# Shaping a nanobody against a helical face of a restriction subunit

A tryptophan was the most distinctive residue of the site, lying among helices with a cluster of valines and several acidic side chains nearby. It belonged to the target, restriction subunit R of a type I restriction-modification system from Gammaproteobacteria, possibly represented here by a single domain. The binder was a 122-residue nanobody. All structures were modelled, and every binding outcome was predicted from those models rather than measured.

Target: MAVNKHAQAYYGVFKKELPEVFVVKDVQVQDKWTKLAFDVDNIIVKAVAENSLNPQDIEKVVKTSLLPLLFTACREIGAGMNQVNRIVETIIQILRVGLMKS

Starting nanobody: QVQLVESGGGVVQAGGSLRLSCAASGSLSNNYVVAWYRQAPGNVRRLVAAINLRDGATNYEDSVRGRFTISRDNAENTVSLQMNSLKPEDTAIYYCNVKEYRGPFGLRNLSWGQGTQVTVSS

The predicted pose of the binder on its target:
Amino acid sequence: MAVNKHAQAYYGVFKKELPEVFVVKDVQVQDKWTKLAFDVDNIIVKAVAENSLNPQDIEKVVKTSLLPLLFTACREIGAGMNQVNRIVETIIQILRVGLMKS
Amino acid sequence: QVQLVESGGGVVQAGGSLRLSCAASGSLSNNYVVAWYRQAPGNVRRLVAAINLRDGATNYEDSVRGRFTISRDNAENTVSLQMNSLKPEDTAIYYCNVKEYRGPFGLRNLSWGQGTQVTVSS
């Protein structure tokens, strides 16, 4: 299956912001965060499709949807809301760049 | 809850070896990842090596790969870092760290040791 470049970018954000998760190679953990990256991409694709007329609504919908998703994963590993917010804001910046090109 | 005590630090000439040990106050669970970090003066703390106690899988910083070996000694309830071919740039305070698996997303920090100084003179 071809690697999704958008999901790959989100996985990169997780590795950068949560380096302690990836301190050892663990395929099961890596697979779980990869699936989370695809879930993020699915949320963004859906938000873009449903709100194409107002880019500011896209960002609001994405942020509102990502917070509970990422909080669940981050709470398990003991990451705080500051880390969750940094991940969300970095993903929003990636989205902004993509929206400006379209 | 887990208390960690590092030992084995000291001063050694370049090319020499040291063995660091990390002793835990309780049993080291197979659900733990034990890591060594180091911090040189004026720098951030960086990962050196880690071992997953469930399956023995390891990870090493590129600059130490082939020179350092992390291992578990079940009889001593310790994790050790064998440091060979030491260089002046290995000079740092070395810290032991334990992380614990808490669910499918992986690890959270459980404990840090106090640190042990390693000094490599030329």

Numbering ran sequentially along each chain and followed no antibody scheme. At the start, the binder's CDR3 loop reached target Trp33 and Glu76, while its CDR1, CDR2 and framework met the stretch from target Glu20 to Val24. Each round made substitutions in the current lead, initially the starting nanobody, and was judged against it.

## CDR3 and the surface around target Trp33

Round 1 was Arg102→Ser + Phe105→Tyr. Arg102 had only grazed target Glu76, whereas Phe105 lay against target Lys32, Trp33, Leu36, Ala73 and Glu76, with backbone hydrogen bonds to Trp33 and Glu76. Predicted affinity improved greatly, and the variant became the current lead. Ser102 made no lasting contact. Tyr105 kept the bond to Trp33 and rested on Trp33, Thr72, Ala73 and Glu76, while binder Arg108 and Asn109 gained contact with target Glu76 and Ile77, respectively. The loop may have settled more favorably, but neither substitution could be credited alone.

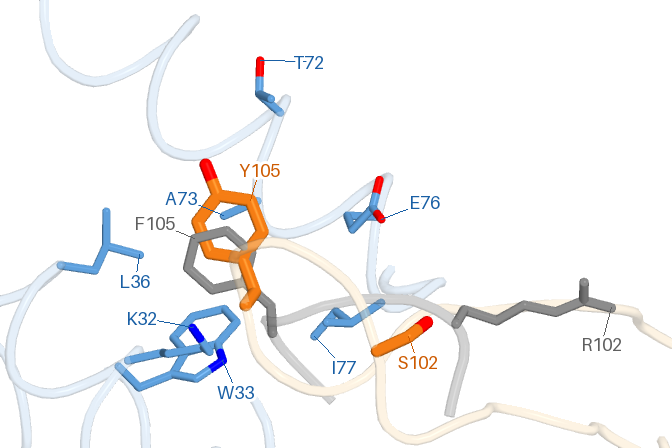
Arg102→Ser + Phe105→Tyr near target Trp33, Thr72, Ala73 and Glu76, with old side chains in gray, new ones in orange and target residues in blue. Each close-up shows one of several predicted models, with close polar atoms joined by dashes; the text follows the consensus of the predictions, so the two can differ.

Round 2 combined Ala50→Val + Tyr101→Trp + Tyr105→Arg. Ala50 in CDR2 had touched target Val23, Tyr101 had covered target Asp26 and Val29, and Tyr105 had sat beside target Trp33. In silico, affinity fell sharply, and the lead was retained. The binder shifted its pose. Val50 extended to target Pro19 and Glu20 and Trp101 to target Val24, but Arg105 found no steady partner, and binder Arg54 lost a salt bridge to target Asp26. A flexible, charged side chain was plausibly a poor replacement for the ring at 105, though the other substitutions may have contributed.

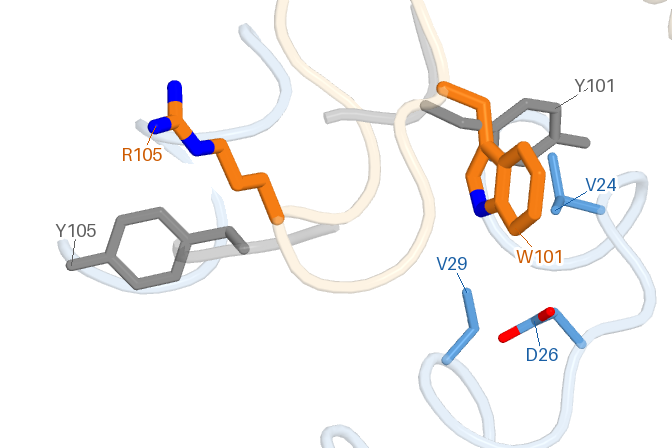
Tyr101→Trp + Tyr105→Arg with target Val24, Asp26 and Val29, the old binder laid onto the new pose.

Round 3 made Pro104→Asp, at a proline that leaned on target Glu76. With this substitution, the binder was expected to bind about equally well, and the lead did not change. Asp104 formed a backbone hydrogen bond to Glu76 but also brought its negative charge close to that glutamate. The bond and the repulsion may have roughly cancelled.

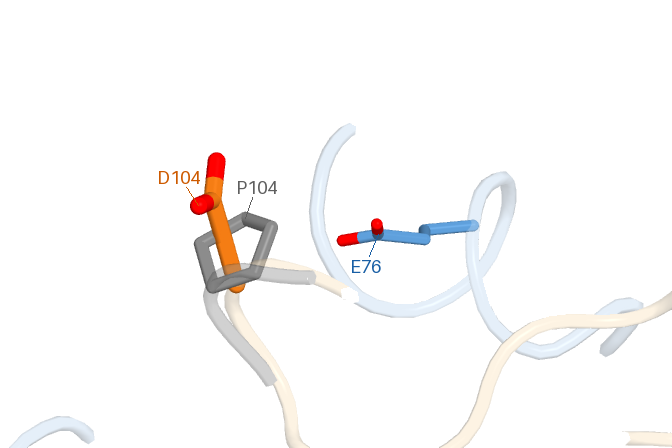
Pro104→Asp beside target Glu76.

Round 4 introduced Tyr105→Trp, enlarging the ring that met target Trp33, Thr72, Ala73 and Glu76. The computed verdict for binding was impairment, so Tyr105 stayed. Trp105 preserved the backbone bond to Trp33 and reached target Leu36, but left Thr72. The fused rings apparently fitted this surface less well than a single ring.

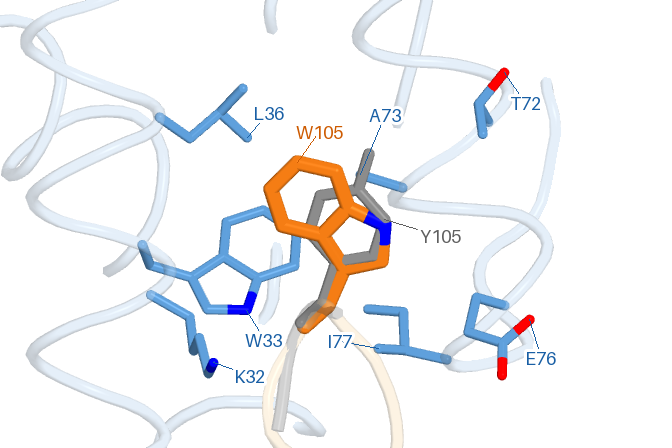
Tyr105→Trp among target Lys32, Trp33, Leu36, Thr72, Ala73, Glu76 and Ile77.

## The glycines and aromatic residues of CDR3

Round 5 logged Gly103→Gln, where the glycine had only brushed target Lys32 and Glu76. Predicted affinity worsened greatly, and the substitution was dropped. The variant could not be placed reliably on the target, leaving no new contacts to interpret. Glycine allows backbone angles that other residues resist, so its value may have lain in shaping the loop.

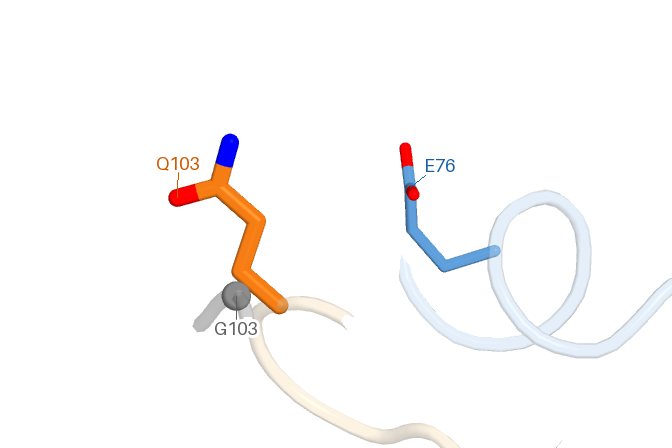
Gly103→Gln near target Glu76.

Round 6 tested Tyr101→Trp alone, replacing the ring over target Asp26 and Val29. The model indicated lower affinity, and the lead stood. Trp101 kept both neighbors and added target Val24, so the contacts did not explain the decline. Touching more of the target was not enough to improve the prediction.

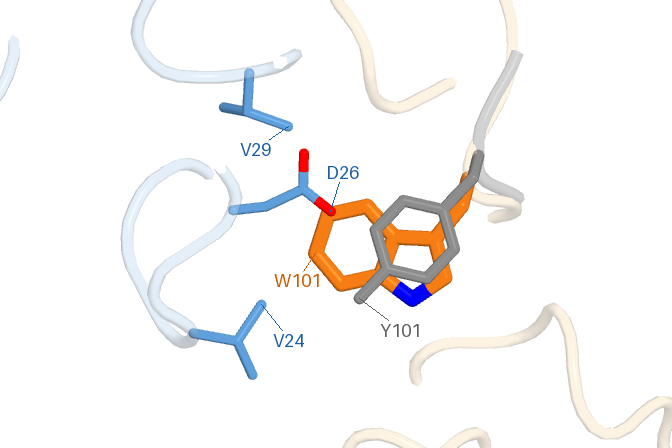
Tyr101→Trp beside target Val24, Asp26 and Val29.

Round 7 paired Asn59→Gly + Gly106→Ile. Asn59 in CDR2 had rested on target Val23, and Gly106 had skimmed target Val29 and Lys32. With both made, the binder was predicted to bind much worse, and neither was kept. No trustworthy pose emerged. Removing the asparagine may have cost useful contact, or the branched isoleucine may have distorted CDR3; the round could not separate these possibilities.

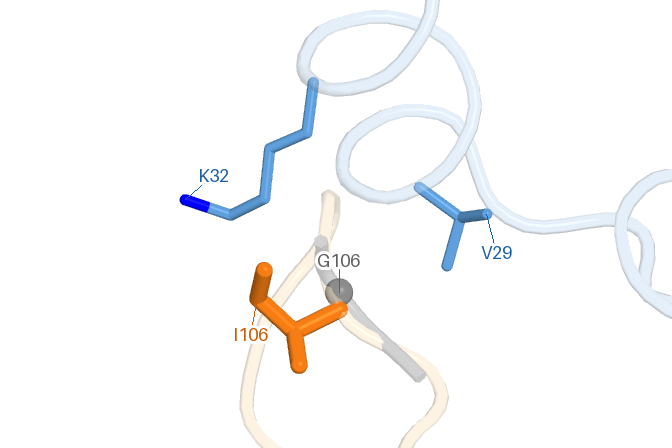
Gly106→Ile near target Val29 and Lys32, with the variant laid onto the earlier design's pose.

Round 8 introduced Tyr105→Gly, removing the side chain that lay against target Trp33, Thr72, Ala73 and Glu76. The verdict was a severe predicted impairment, and the lead was unchanged. The model no longer settled on a dependable binding mode. Glycine could in principle still have made the backbone bond to Trp33, which suggested that the side chain itself helped anchor the loop.

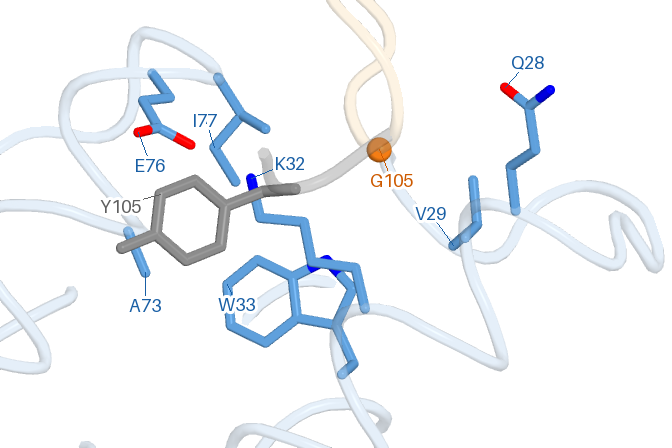
Tyr105→Gly with surrounding target residues including Lys32, Trp33, Ala73 and Glu76.

## CDR1, CDR2 and the target's valine patch

Round 9 logged Val33→Trp + Tyr101→Asn + Tyr105→Met. The binder's Val33, in CDR1, had no persistent contact; Tyr101 met target Asp26 and Val29, and Tyr105 adjoined the target's tryptophan. Computed affinity worsened, and the set was discarded. The new binder Trp33 reached target Val24, but Asn101 scarcely met Asp26 or Val29. Met105 kept the backbone bond and traded target Thr72 for Leu36. Binder Leu107 gained target Val24, and binder Arg108 formed a salt bridge with target Glu76. These gains perhaps failed to offset the loss of both tyrosine rings.

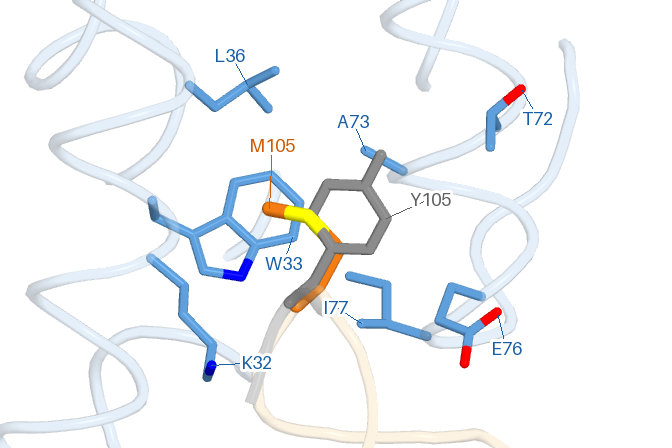
Tyr105→Met among target Trp33, Leu36, Thr72, Ala73 and Glu76.

Round 10 combined Val33→Phe + Tyr101→Glu, again changing the unengaged CDR1 valine and the tyrosine over target Asp26 and Val29. In silico, affinity dropped steeply, so the lead remained. The variant had no reliable pose. A glutamate close to target Asp26 could have been repelled, although crowding by the phenylalanine could not be excluded.

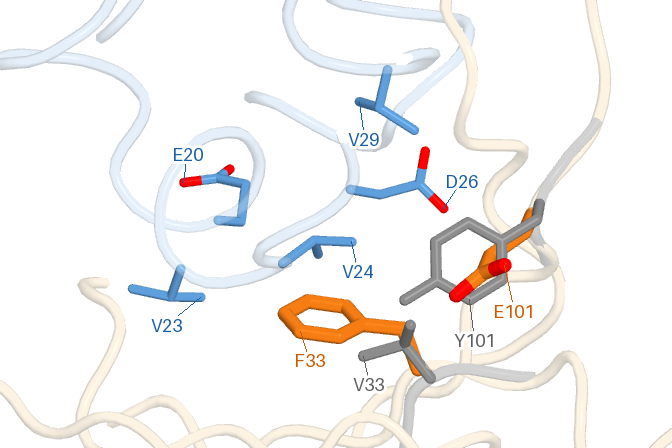
Val33→Phe + Tyr101→Glu near target Glu20, Val23, Val24, Asp26 and Val29.

Round 11 made Asn52→Tyr, at a CDR2 position with no steady hold on the target in the current lead. The binder was now expected to bind better, and this variant took over as lead. Tyr52 lay across target Val23 and Val24, probably shielding their greasy side chains from water. Binder Val33 also met target Val23, and in the framework, Tyr37 hydrogen-bonded to the backbone of target Gly78 while Arg46 reached target Asn82. The gain came despite the loss of binder Arg54's salt bridge to target Asp26 and of the contacts binder Arg108 and Asn109 had made with target Glu76 and Ile77.

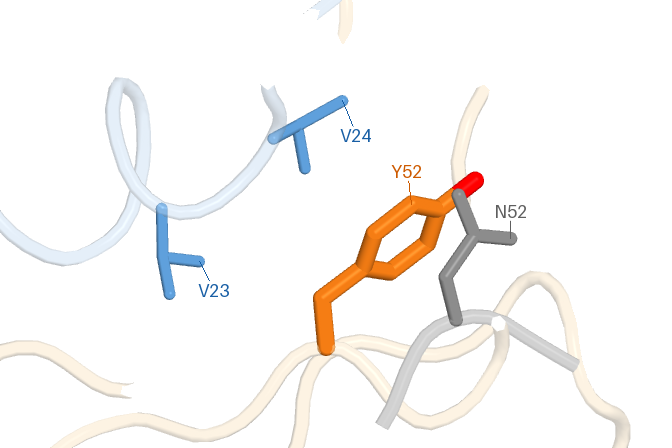
Asn52→Tyr beside target Val23 and Val24.

Round 12 introduced Val33→Ala + Leu107→Ile. Val33 now touched target Val23, and Leu107 in CDR3 lay against target Val21 and Ile77. The modelled verdict was a large impairment, and both were rejected. Ile107 kept the same partners, but Ala33 lost its contact. Despite a few gains elsewhere, binder Tyr37 lost its hydrogen bonds to target Glu20 and Gly78, and binder Arg46 left target Asn82. Either the shorter side chain or the altered branching may have unseated the framework.

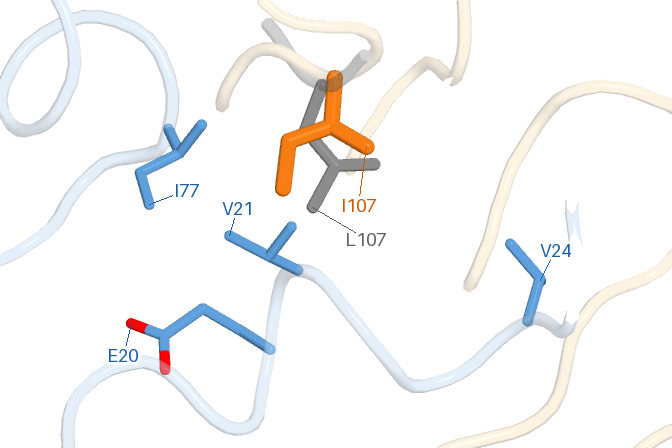
Leu107→Ile near target Glu20, Val21, Val24 and Ile77.

Round 13 logged Val33→Ala + Tyr52→Asp, changing residues that both met target Val23, with Tyr52 also covering Val24. Predicted affinity worsened markedly, and the lead held. The pose moved, Ala33 only grazed Val24, and Asp52 touched Val24 while sitting close to the like charge of target Asp26. Binder Arg54 regained its salt bridge, but binder Tyr37 again lost its bonds to target Glu20 and Gly78. Thinner cover of the valines and charge repulsion were both plausible causes. Ala33 had now accompanied the Tyr37 loss twice, though never as a lone substitution.

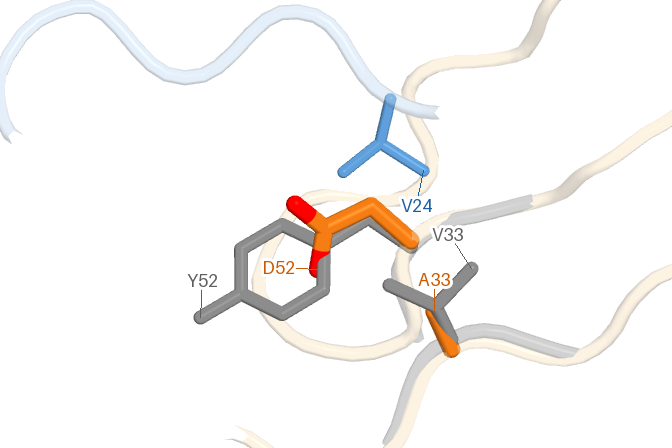
Val33→Ala + Tyr52→Asp near target Val24, with the old binder laid onto the new pose.

## CDR3 and CDR2 across target Asp26 and Glu76

Round 14 combined Tyr101→Thr + Tyr105→Phe + Asn109→Asp. In the current lead, Tyr101 contacted target Val24, Asp26 and Val29 and hydrogen-bonded to Asp26 and Gln28. Tyr105 met target Trp33, Ala73 and Glu76, while Asn109 touched target Gly78 and shared a main-chain hydrogen bond with Glu76. The model indicated higher affinity, making this the new lead. Thr101 kept the valines but released Asp26, which now accepted a hydrogen bond from binder Tyr52 and a salt bridge from binder Arg54. Phe105 retained the tyrosine's contacts and added target Thr72, and Asp109 behaved like the asparagine. The smaller threonine may have made room for CDR2, but no substitution was isolated.

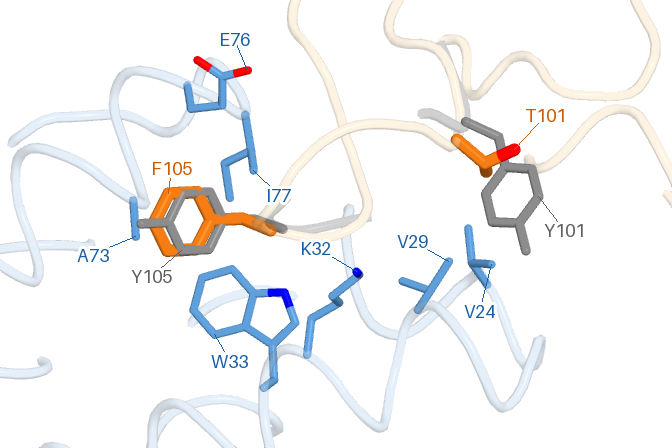
Tyr101→Thr + Tyr105→Phe with target Val24, Val29, Lys32, Trp33, Ala73, Glu76 and Ile77.

Round 15 paired Phe105→Trp + Leu107→Ser. Phe105 had occupied the surface by target Trp33, and Leu107 had bridged target Val21 and Ile77. With both made, the binder was predicted to bind far worse, and the lead was kept. No credible pose was found. Tryptophan at 105 had already been unfavorable in round 4, and a small polar serine probably compounded that by uncovering hydrophobic target surface.

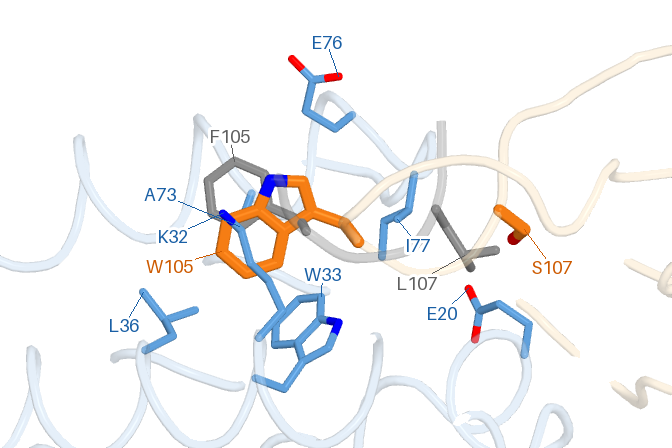
Phe105→Trp + Leu107→Ser near target Glu20, Trp33, Leu36, Ala73, Glu76 and Ile77.

Round 16 introduced Tyr52→Pro, replacing the residue that spanned target Val23, Val24 and Asp26 and hydrogen-bonded to the aspartate. The computed verdict was a major impairment, so Tyr52 stayed. Pro52 made only glancing contact with Val23. Binder Val33 also left Val23, and binder Tyr37 lost its bond to target Gly78. Proline lacked the tyrosine's reach and hydroxyl, and its constrained backbone may also have bent CDR2.

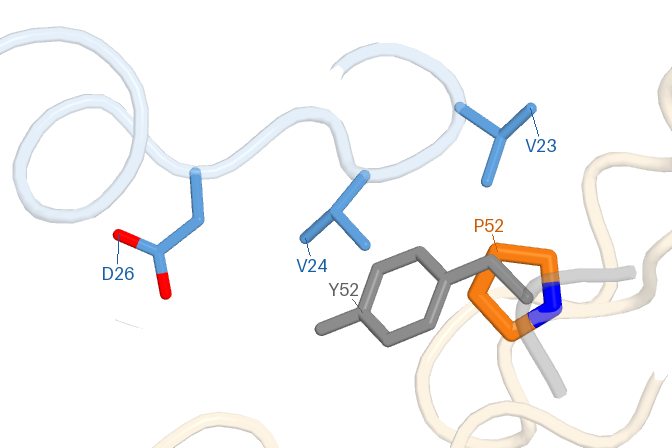
Tyr52→Pro beside target Val23, Val24 and Asp26.

## The whole interface

The best design came from round 14 and carried Asn52→Tyr + Tyr101→Thr + Arg102→Ser + Asn109→Asp, with position 105 back at its original phenylalanine. Its interface was modelled with confidence, and it was predicted to bind far better than the starting nanobody.

Final nanobody: QVQLVESGGGVVQAGGSLRLSCAASGSLSNNYVVAWYRQAPGNVRRLVAAIYLRDGATNYEDSVRGRFTISRDNAENTVSLQMNSLKPEDTAIYYCNVKETSGPFGLRDLSWGQGTQVTVSS

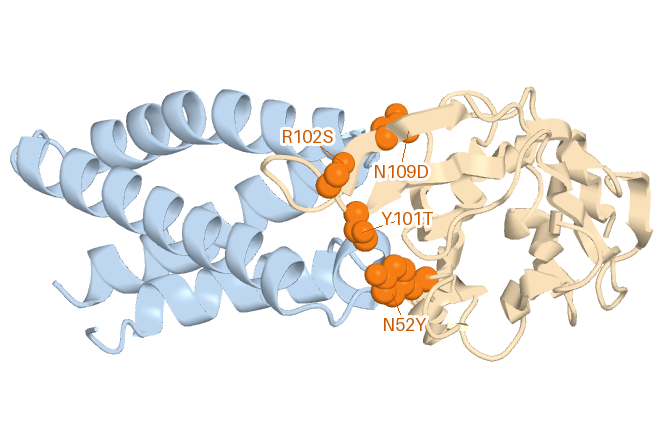
The whole final complex, with the target in pale blue, the binder in pale orange and side chains that differ from the start as orange spheres.

The predictions favored a single aromatic ring, phenylalanine or tyrosine, at binder position 105 against target Trp33, Ala73 and Glu76. They also favored tyrosine at 52, covering target Val23 and Val24 within hydrogen-bonding reach of Asp26. With less certainty, because these were changed only in combination, they supported valine at 33, leucine at 107 against target Val21 and Ile77, serine at 102 and a compact threonine at 101. Polar contacts completed the best model: binder Arg54 paired with target Asp26, binder Asp62 with target Lys16, and binder Tyr37 with target Glu20 and the Gly78 backbone.

The predictions argued against tryptophan at 101 or 105, glycine at 105, proline at 52 and glutamine in place of Gly103. Combinations that replaced Gly106 or put an acid at 52 or 101, near target Asp26, also fared poorly, although an acid at 104 was tolerated. Overall, the models favored side chains sized to each hydrophobic patch, with the CDR3 glycines left intact.